Tuning a nanobody against a GspE N-terminal domain protein

The target is a type II secretion system protein GspE N-terminal domain-containing protein from Phycisphaerae, possibly just one domain of it: MARQLTESDARIALKDHLGEKAMTARLAHGLLIDAETIIQMLDDPSVVRYPVQIRFDSEPLEPGEFAAPLPLGEHPSAGFCLCIHPFFEQQPEAWPLLIAYHIPSINYGEIVSHEDAEHFGSVLLGLDTETYYQALCELADSIPGSAGCG

The starting design is a nanobody: QVQLQESGGGLVQAGGSLTLSCAVSGLTFSLSSMGWFRQAPGKEREFVAAISWSGGSTYYTDSVKGRFTISRDNAKNTVFLQMNSLKPEDTAVYYCAAVISSLYNRLSSEDWYSYWGQGTQVTVSS

The two are predicted to dock like this:
Amino acid sequence: MARQLTESDARIALKDHLGEKAMTARLAHGLLIDAETIIQMLDDPSVVRYPVQIRFDSEPLEPGEFAAPLPLGEHPSAGFCLCIHPFFEQQPEAWPLLIAYHIPSINYGEIVSHEDAEHFGSVLLGLDTETYYQALCELADSIPGSAGCG
Amino acid sequence: QVQLQESGGGLVQAGGSLTLSCAVSGLTFSLSSMGWFRQAPGKEREFVAAISWSGGSTYYTDSVKGRFTISRDNAKNTVFLQMNSLKPEDTAVYYCAAVISSLYNRLSSEDWYSYWGQGTQVTVSS
């Protein structure tokens, strides 16, 4: 009899898939991923499956969120607005960190955990996952008026 | 926040020329693709021209090809529309639009643009 797959087995398979996709994208787009490169990656269908535009708008964001994807229609093919907190509008050096985190949920939806997104973004950007997580935390904490964990 | 401000519109005789400008602030202009749209009285707004954020790709609706030229100056955060050989049917309000995206096949679709100017009137008399 075939072994029954568990929910844990499915989560591991997704995380491994995301790591492979991130590495493939990194090798295809080069080792230094700046604001220009991450924007170009959003338009590469081998990296991001659906149309994506960037908008600087805090209205759709929860307190403390640096960015969130907003569907532009009922089907993913209508595209997404990745809405980034306006604090980062003049900080394009932060964009690769913020944008890479959201690529998995744009491609695969709500089944993507925070851990999956951190794994994808760290592999894409060539950072260890702990370093990537700390960088994201520092960016989130830098938003004026944010109440830190203190 | 983001502001797009068109200028350069006015009244011109058929066969004449105008240059429209769109000054952009509050957005990283060098990473924004830009478009021009126009709306004649009683008609739907239509695509005129677009330019990629790199400046390497330009697109035009058929009725303006060879007469209009879109260009950008990243040092001035400005996109331009040079309009030559103007015809009365070019009379419209011209709108500048911006989007942070390099999906060049979407730049002719007004629904893809996130930021819009207030418009500038161009009137071409016969």
């Amino acid at each position: 009899m075939a072994r029954q797959l568990t929910e844990s087995d499915a989560r591991i398979a997704l995380k491994d898939h995301l790591g492979e996709k991130a590495m493939t994208a990194r090798l295809a787009h080069g080792l230094l991923i700046d604001a220009e490169t991450i924007i170009q990656m959003l338009d590469d269908p081998s990296v991001v499956r659906y149309p994506v535009q960037i908008r600087f708008d805090s209205e759709p964001l929860e307190p403390g969120e640096f960015a969130a994807p907003l569907p532009l229609g009922e089907h993913p093919s209508a595209g997404f607005c990745l809405c980034i907190h306006p604090f980062f509008e003049q900080q394009p050096e932060a964009w690769p960190l913020l944008i890479a985190y959201h690529i998995p949920s744009i491609n695969y939806g709500e089944i993507v955990s925070h851990e999956d997104a951190e794994h994808f973004g760290s592999v894409l950007l060539g950072l260890d996952t702990e370093t990537y997580y700390q960088a994201l935390c520092e960016l989130a904490d830098s938003i004026p008026g944010s109440a830190g964990c203190g | 926040q983001v502001q797009l401000q068109e200028s350069g519109g006015g009244l011109v005789q058929a066969g004449g020329s105008l240059t429209l400008s769109c000054a952009v602030s509050g957005l990283t202009f060098s990473l924004s693709s830009m478009g021009w749209f126009r709306q004649a009285p009683g008609k739907e707004r239509e695509f005129v021209a677009a330019i990629s954020w790199s400046g390497g790709s330009t697109y035009y609706t058929d009725s303006v090809k060879g007469r209009f030229t879109i260009s950008r100056d990243n040092a001035k955060n400005t996109v331009f529309l040079q309009m030559n050989s103007l015809k009365p049917e070019d009379t419209a309000v011209y709108y500048c639009a911006a989007v942070i995206s390099s999906l060049y096949n979407r730049l002719s679709s007004e629904d893809w643009y996130s930021y819009w100017g207030q418009g500038t009137q161009v009137t071409v008399s016969s």

All structures and outcomes here are computed predictions of the interface, not measurements. Numbering runs sequentially along each chain, without an antibody scheme.

The nanobody's CDR3 lies along the target strand from Val52 to Phe56 and reaches the helix bearing Ile39 and Asp43. CDR1 meets target Phe56, Glu89 and Trp95, while CDR2 rests on target Glu36 and Gln40. Below, substituted residues are the binder's and their contact partners are the target's. Each variant is compared with the reference, the best design so far.

Problem: Leu27 in CDR1 rests on target Phe56. Does Leu27Lys gain or lose predicted affinity?

Solution: It gains, and becomes the reference. Lys27 lies against Gln90, and binder Val2 adds a backbone hydrogen bond to Glu89. Lysine may suit these polar neighbours.

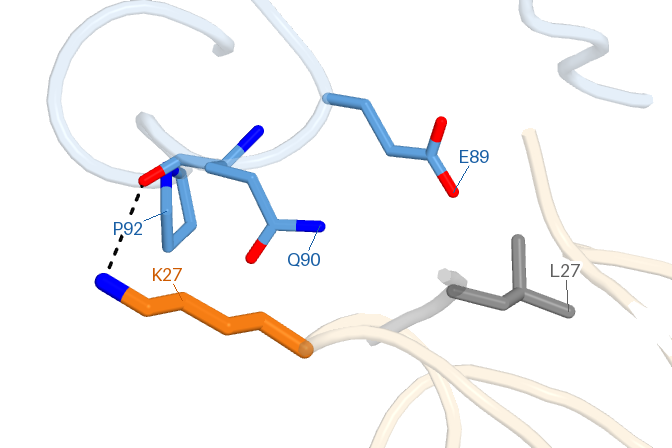
Leu27Lys near target Glu89, Gln90 and Pro92, with the old side chain gray, the new one orange and target residues blue. Throughout, dashed lines are the polar contacts of just the one model drawn; a bond that most other predictions lack is treated as absent in the text.

Problem: In CDR3, Ser102 touches target Asp43, and Leu103 touches Asp43 and Pro51. True or false: Ser102Tyr/Leu103Asn is predicted to bind less tightly.

Solution: True, by a wide margin. No reliable pose emerges, and this pair alone cannot show which substitution is responsible.

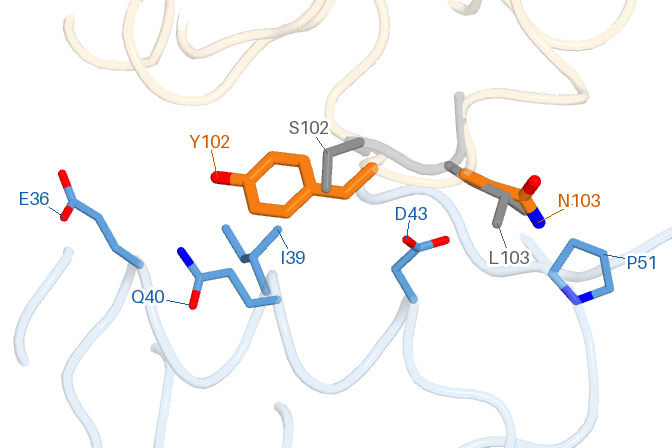
Ser102Tyr/Leu103Asn with target Ile39, Gln40, Asp43 and Pro51.

Problem: Is predicted binding diminished by Ser102Tyr alone, replacing the serine beside target Asp43?

Solution: Yes, greatly, again without a trustworthy pose. Tyrosine is probably too bulky to fit against the helix.

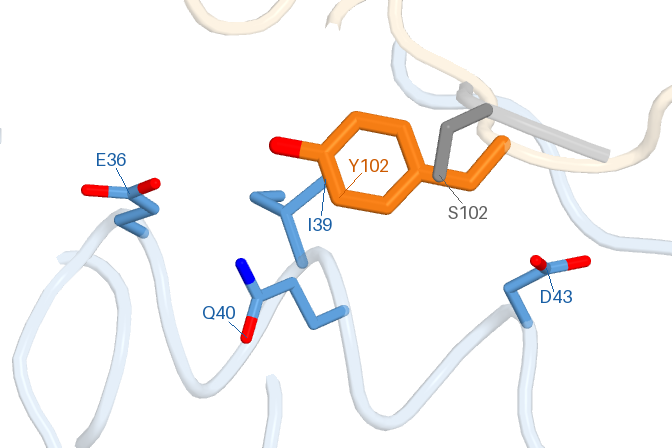
Ser102Tyr with target Glu36, Ile39, Gln40 and Asp43.

Problem: In CDR3, Val99 touches target Gln53. Trp112 covers Pro51, Val52, Gln53 and Leu72, its backbone hydrogen-bonding to Gln53. Would modelled binding stay the same with Val99Leu/Trp112Asn?

Solution: No, it would fall sharply, leaving the pose uncertain. Losing the broad aromatic ring is a plausible cause, though neither substitution is tested alone.

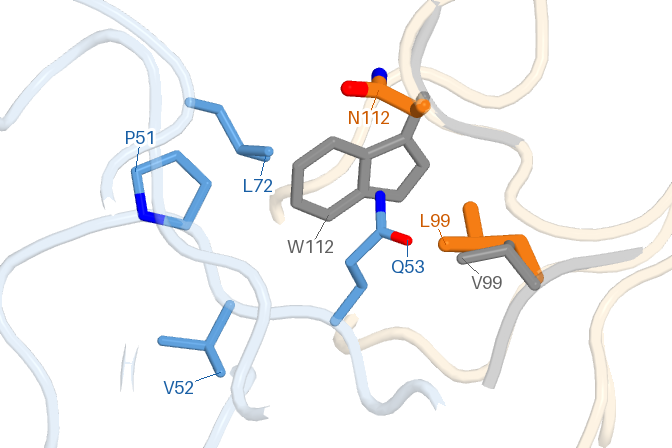
Val99Leu/Trp112Asn laid onto the earlier pose, with target Pro51, Val52, Gln53 and Leu72.

Problem: Leu103 sits against target Asp43 and Pro51. Should Leu103Asn go into affinity maturation?

Solution: Yes; it boosts predicted binding and joins the reference. Asn103 keeps the Pro51 contact and hydrogen-bonds to Asp43 and the Val52 backbone. Its amide likely satisfies polar groups that leucine could only cover.

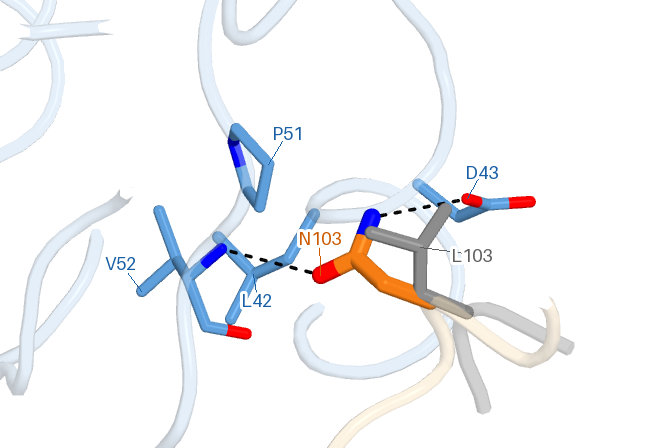
Leu103Asn with target Leu42, Asp43, Pro51 and Val52.

Problem: Gly26 in CDR1 grazes target Gln90. Ser102 touches Asp43 and now hydrogen-bonds to the Ile39 backbone. Does Gly26Ala/Ser102Thr gain or lose predicted affinity?

Solution: It loses heavily, with no dependable pose. Each substitution adds just a methyl group, which might crowd the helix at 102 or restrict the loop at 26.

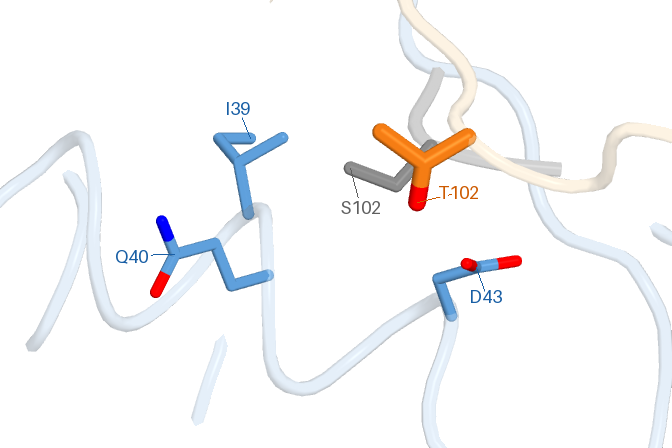
Ser102Thr with target Ile39, Gln40 and Asp43.

Problem: Ser101 in CDR3 touches target Gln53, while Asn103 links Asp43, Pro51 and Val52. True or false: Ser101Asn/Asn103Ser is predicted to bind less tightly.

Solution: True. Asn101 hydrogen-bonds to the Val52 backbone, but Ser103 has only a bond from its backbone to Asp43, and binder Ile100 leaves Ile39. Serine may be too short to bridge helix and strand, although Asn101 could share the blame.

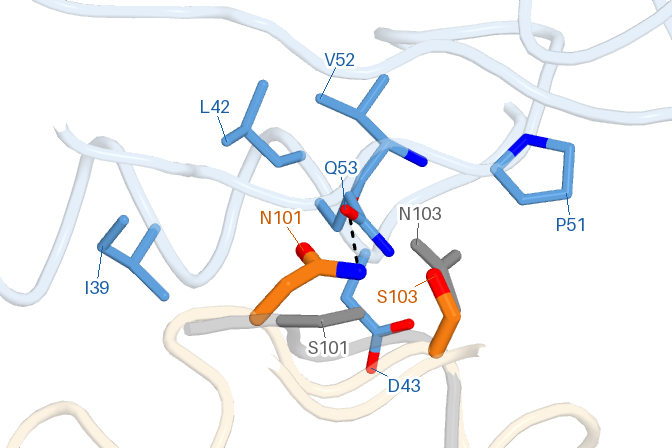
Ser101Asn/Asn103Ser with target Asp43, Pro51, Val52 and Gln53.

Problem: Thr28 in CDR1 leans on target Trp95. Is predicted binding diminished by Thr28Pro?

Solution: No, it is about the same, and the reference stands. Proline also leans on Trp95. Binder Lys27 gains contact with Glu89 but loses its backbone bond to Gln90, and binder Leu31 leaves Ala35, so the changes may cancel.

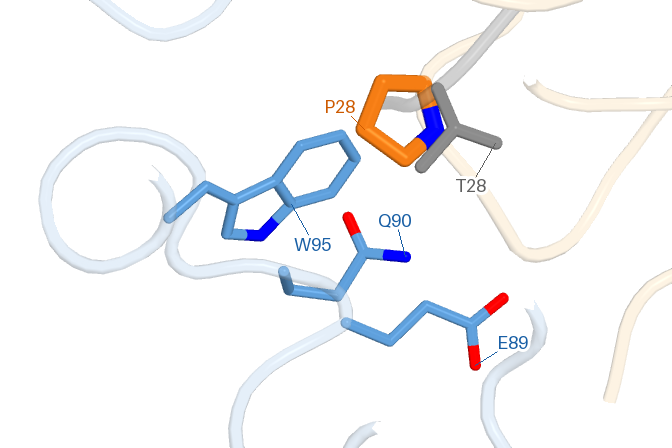
Thr28Pro with target Glu89, Gln90 and Trp95.

Problem: Ser102 meets target Ile39 and Asp43. Arg106 in CDR3 touches Pro51 and hydrogen-bonds to the backbones of Ser77 and Ala78. Would modelled binding stay the same with Ser102Thr/Arg106His?

Solution: No, it would drop steeply. Thr102 trades the Ile39 bond for bonds to the Val52 backbone, and His106 keeps only Pro51. Either a displaced loop or histidine's shorter reach could account for the loss.

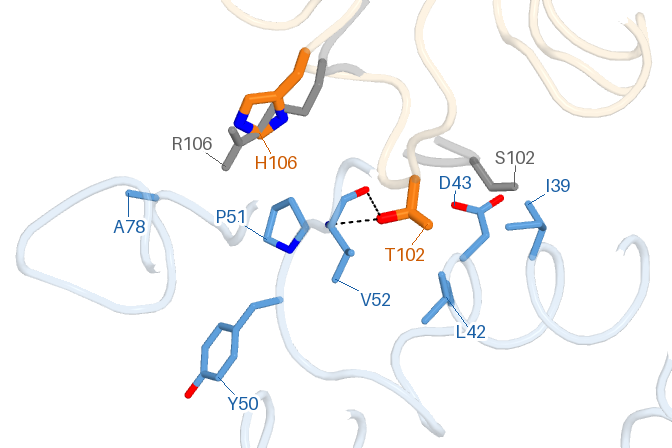
Ser102Thr/Arg106His with target Ile39, Asp43, Pro51, Val52 and Ala78.

Problem: Lys27 contacts target Gln90, and Trp53 in CDR2 covers Glu36, Ile39 and Gln40. Should Lys27Leu/Trp53Ile go into affinity maturation?

Solution: Yes; predicted binding improves, making this the reference. Leu27 has no lasting contact and Ile53 only brushes the helix, but binder Ser102 now packs against Ile39 and adds a hydrogen bond to the Asp43 backbone. The benefit may be indirect, and cannot be assigned to either substitution.

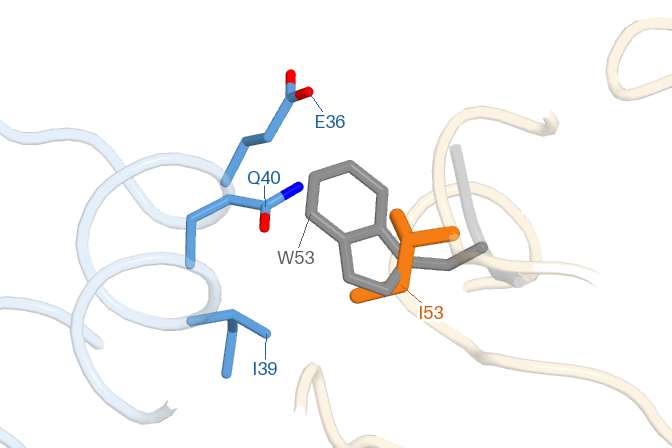
Trp53Ile with target Glu36, Ile39 and Gln40.

Problem: Leu31 in CDR1 touches target Ala35, Glu36 and Trp95, and Ser114 in CDR3 hydrogen-bonds to Gln53. Does Leu31Val/Ser114Ala gain or lose predicted affinity?

Solution: It gains, and both substitutions are kept. Val31 sits against Ile39 and Trp95, and Ala114 against Arg55. Binder Asn103 adds a bond to the Leu42 backbone, and binder Trp112 reaches Gly79. Smaller side chains perhaps let the nanobody settle closer.

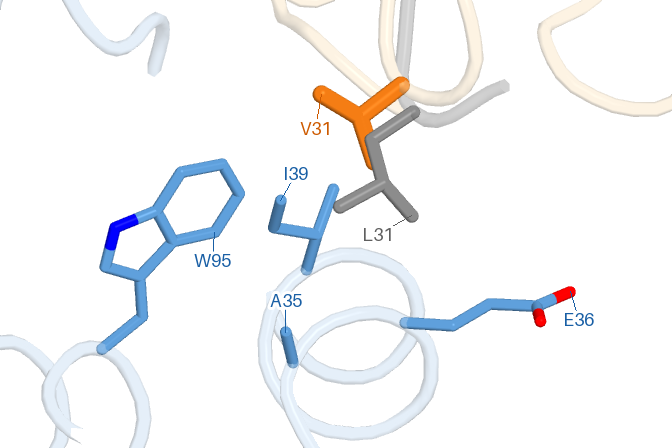
Leu31Val with target Ala35, Glu36, Ile39 and Trp95.

Problem: Val31 touches target Ile39 and Trp95. Ser102 packs against Ile39 and Gln40 and hydrogen-bonds to the Ile39 and Asp43 backbones. True or false: Val31Leu/Ser102Asn is predicted to bind less tightly.

Solution: True, much less. Leu31 shifts from Ile39 to Glu36, Asn102 makes neither of serine's bonds, and the recent contacts with Leu42 and Gly79 vanish. Either larger side chain could be holding the surfaces apart.

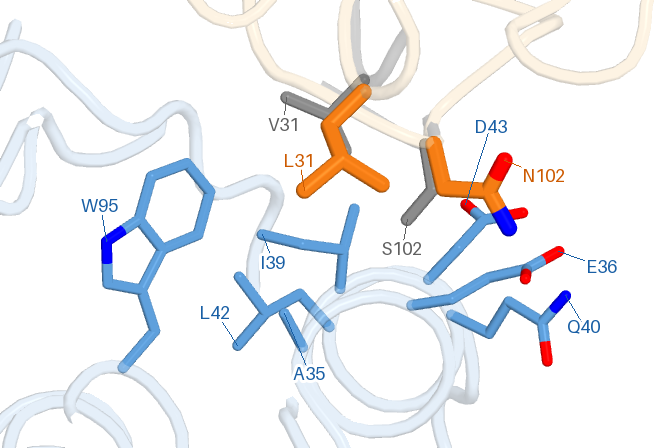
Val31Leu/Ser102Asn with target Glu36, Ile39, Gln40, Asp43 and Trp95.

Problem: In this reference, where Ser102 bonds to the target backbone at Ile39 and Asp43, is predicted binding diminished by Ser102Tyr?

Solution: Yes, severely. Tyrosine packs along the helix and hydrogen-bonds to Gln40, but both backbone bonds go, as do the Leu42 and Gly79 contacts. Its ring apparently cannot replace a small hydroxyl held close to the backbone.

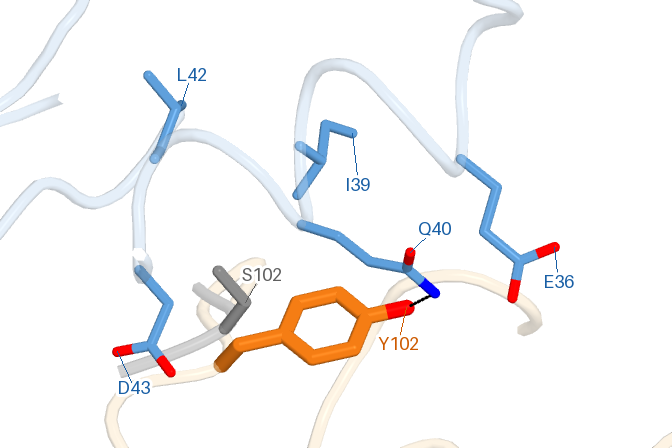
Ser102Tyr with target Ile39, Gln40, Leu42 and Asp43.

Problem: Thr28 touches target Trp95, and Ser102 bonds to the helix backbone. Would modelled binding stay the same with Thr28Val/Ser102Gly?

Solution: No, it would decrease. Val28 retains Trp95, but Gly102 hardly reaches the helix, and binder Trp112 loses Gly79. The missing hydroxyl at 102 is the likelier cause, suggesting that smallness is not enough.

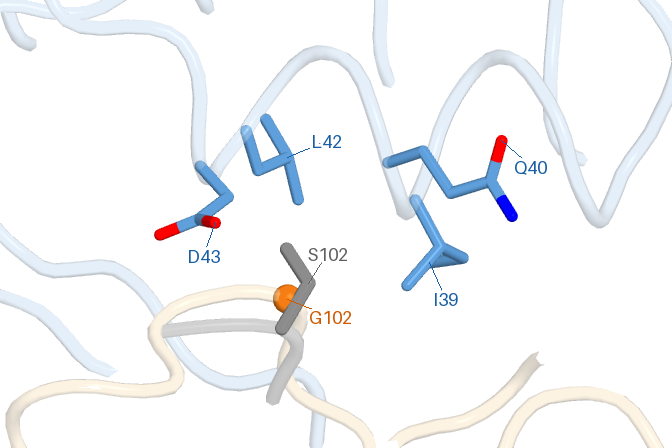
Ser102Gly with target Ile39, Gln40, Leu42 and Asp43.

Problem: Ile53 only skims target Ile39 and Gln40. Should Ile53Trp go into affinity maturation?

Solution: It is optional; predicted binding hardly changes, so isoleucine stays. Tryptophan covers Glu36, Ile39 and Gln40 again, but binder Ser102 and Asn103 lose their bonds to the Asp43 and Leu42 backbones, respectively. Extra packing seems to offset lost hydrogen bonding.

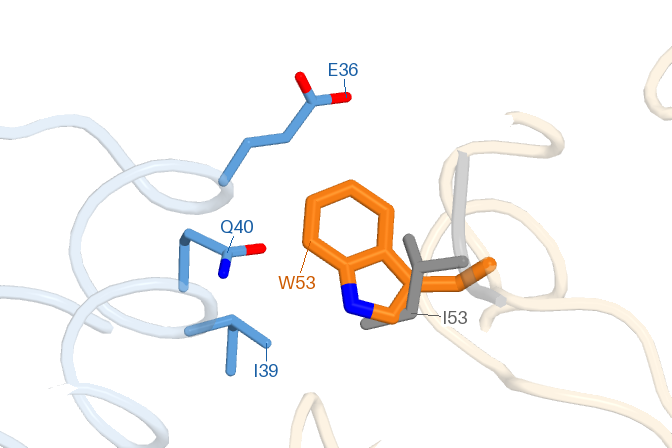
Ile53Trp with target Glu36, Ile39 and Gln40.

Problem: Thr28 rests on target Trp95, and Tyr104 in CDR3 grazes Asp43. Does Thr28Pro/Tyr104Phe gain or lose predicted affinity?

Solution: It gains, and becomes the reference. Pro28 nestles among Phe56, Glu89 and Trp95, while Phe104 still only grazes Asp43. Proline's ring may suit this largely aromatic patch, but it was neutral in an earlier setting, so the credit remains uncertain.

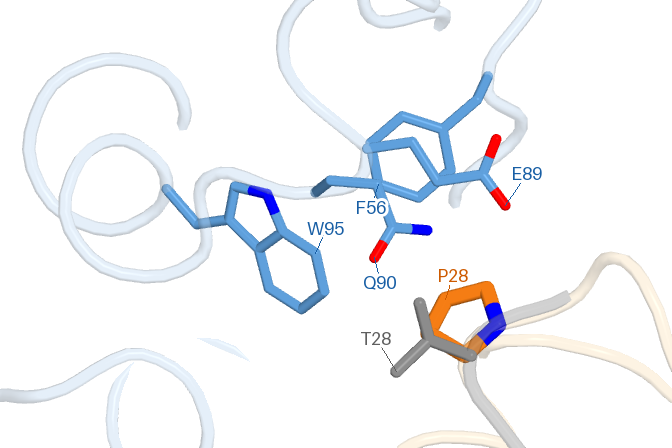
Thr28Pro with target Phe56, Glu89, Gln90 and Trp95.

This last reference is the best design overall, carrying Thr28Pro/Leu31Val/Trp53Ile/Leu103Asn/Tyr104Phe/Ser114Ala. Its interface is confidently modelled, and it is predicted to bind far better than the start: QVQLQESGGGLVQAGGSLTLSCAVSGLPFSVSSMGWFRQAPGKEREFVAAISISGGSTYYTDSVKGRFTISRDNAKNTVFLQMNSLKPEDTAVYYCAAVISSNFNRLSSEDWYAYWGQGTQVTVSS

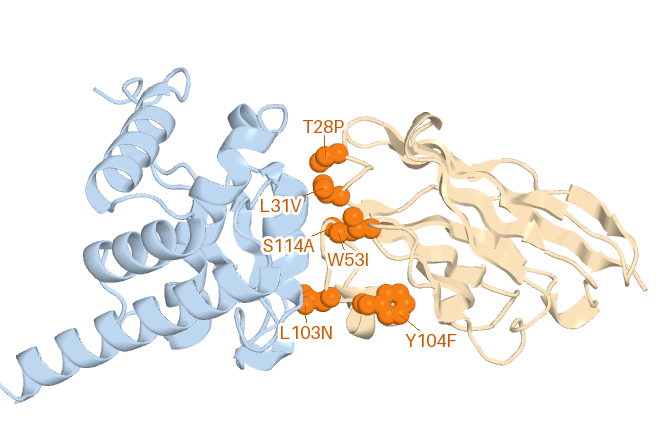
The final complex, target pale blue and binder pale orange, with side chains changed from the start as orange spheres.

The predictions favor a CDR3 fitted closely between the target's helix and strand. Binder position 102 wants serine, small and able to hydrogen-bond to the helix backbone, and 103 wants asparagine, linking target Leu42, Asp43 and Val52. Binder Ile100 pairs backbone to backbone with target Ile54, and binder Trp112 spreads a large ring over target Pro51 to Gln53 and Leu72. Compact nonpolar residues at binder positions 28, 31 and 114 appear suitable, although their gains come in pairs, and 53 accepts isoleucine or tryptophan.

Above all, the predictions argue against replacing binder Ser102: tyrosine is very costly alone, and every variant with threonine, asparagine or glycine there also fares worse. On evidence from paired substitutions, they also discourage shrinking binder Asn103, Arg106 or Trp112.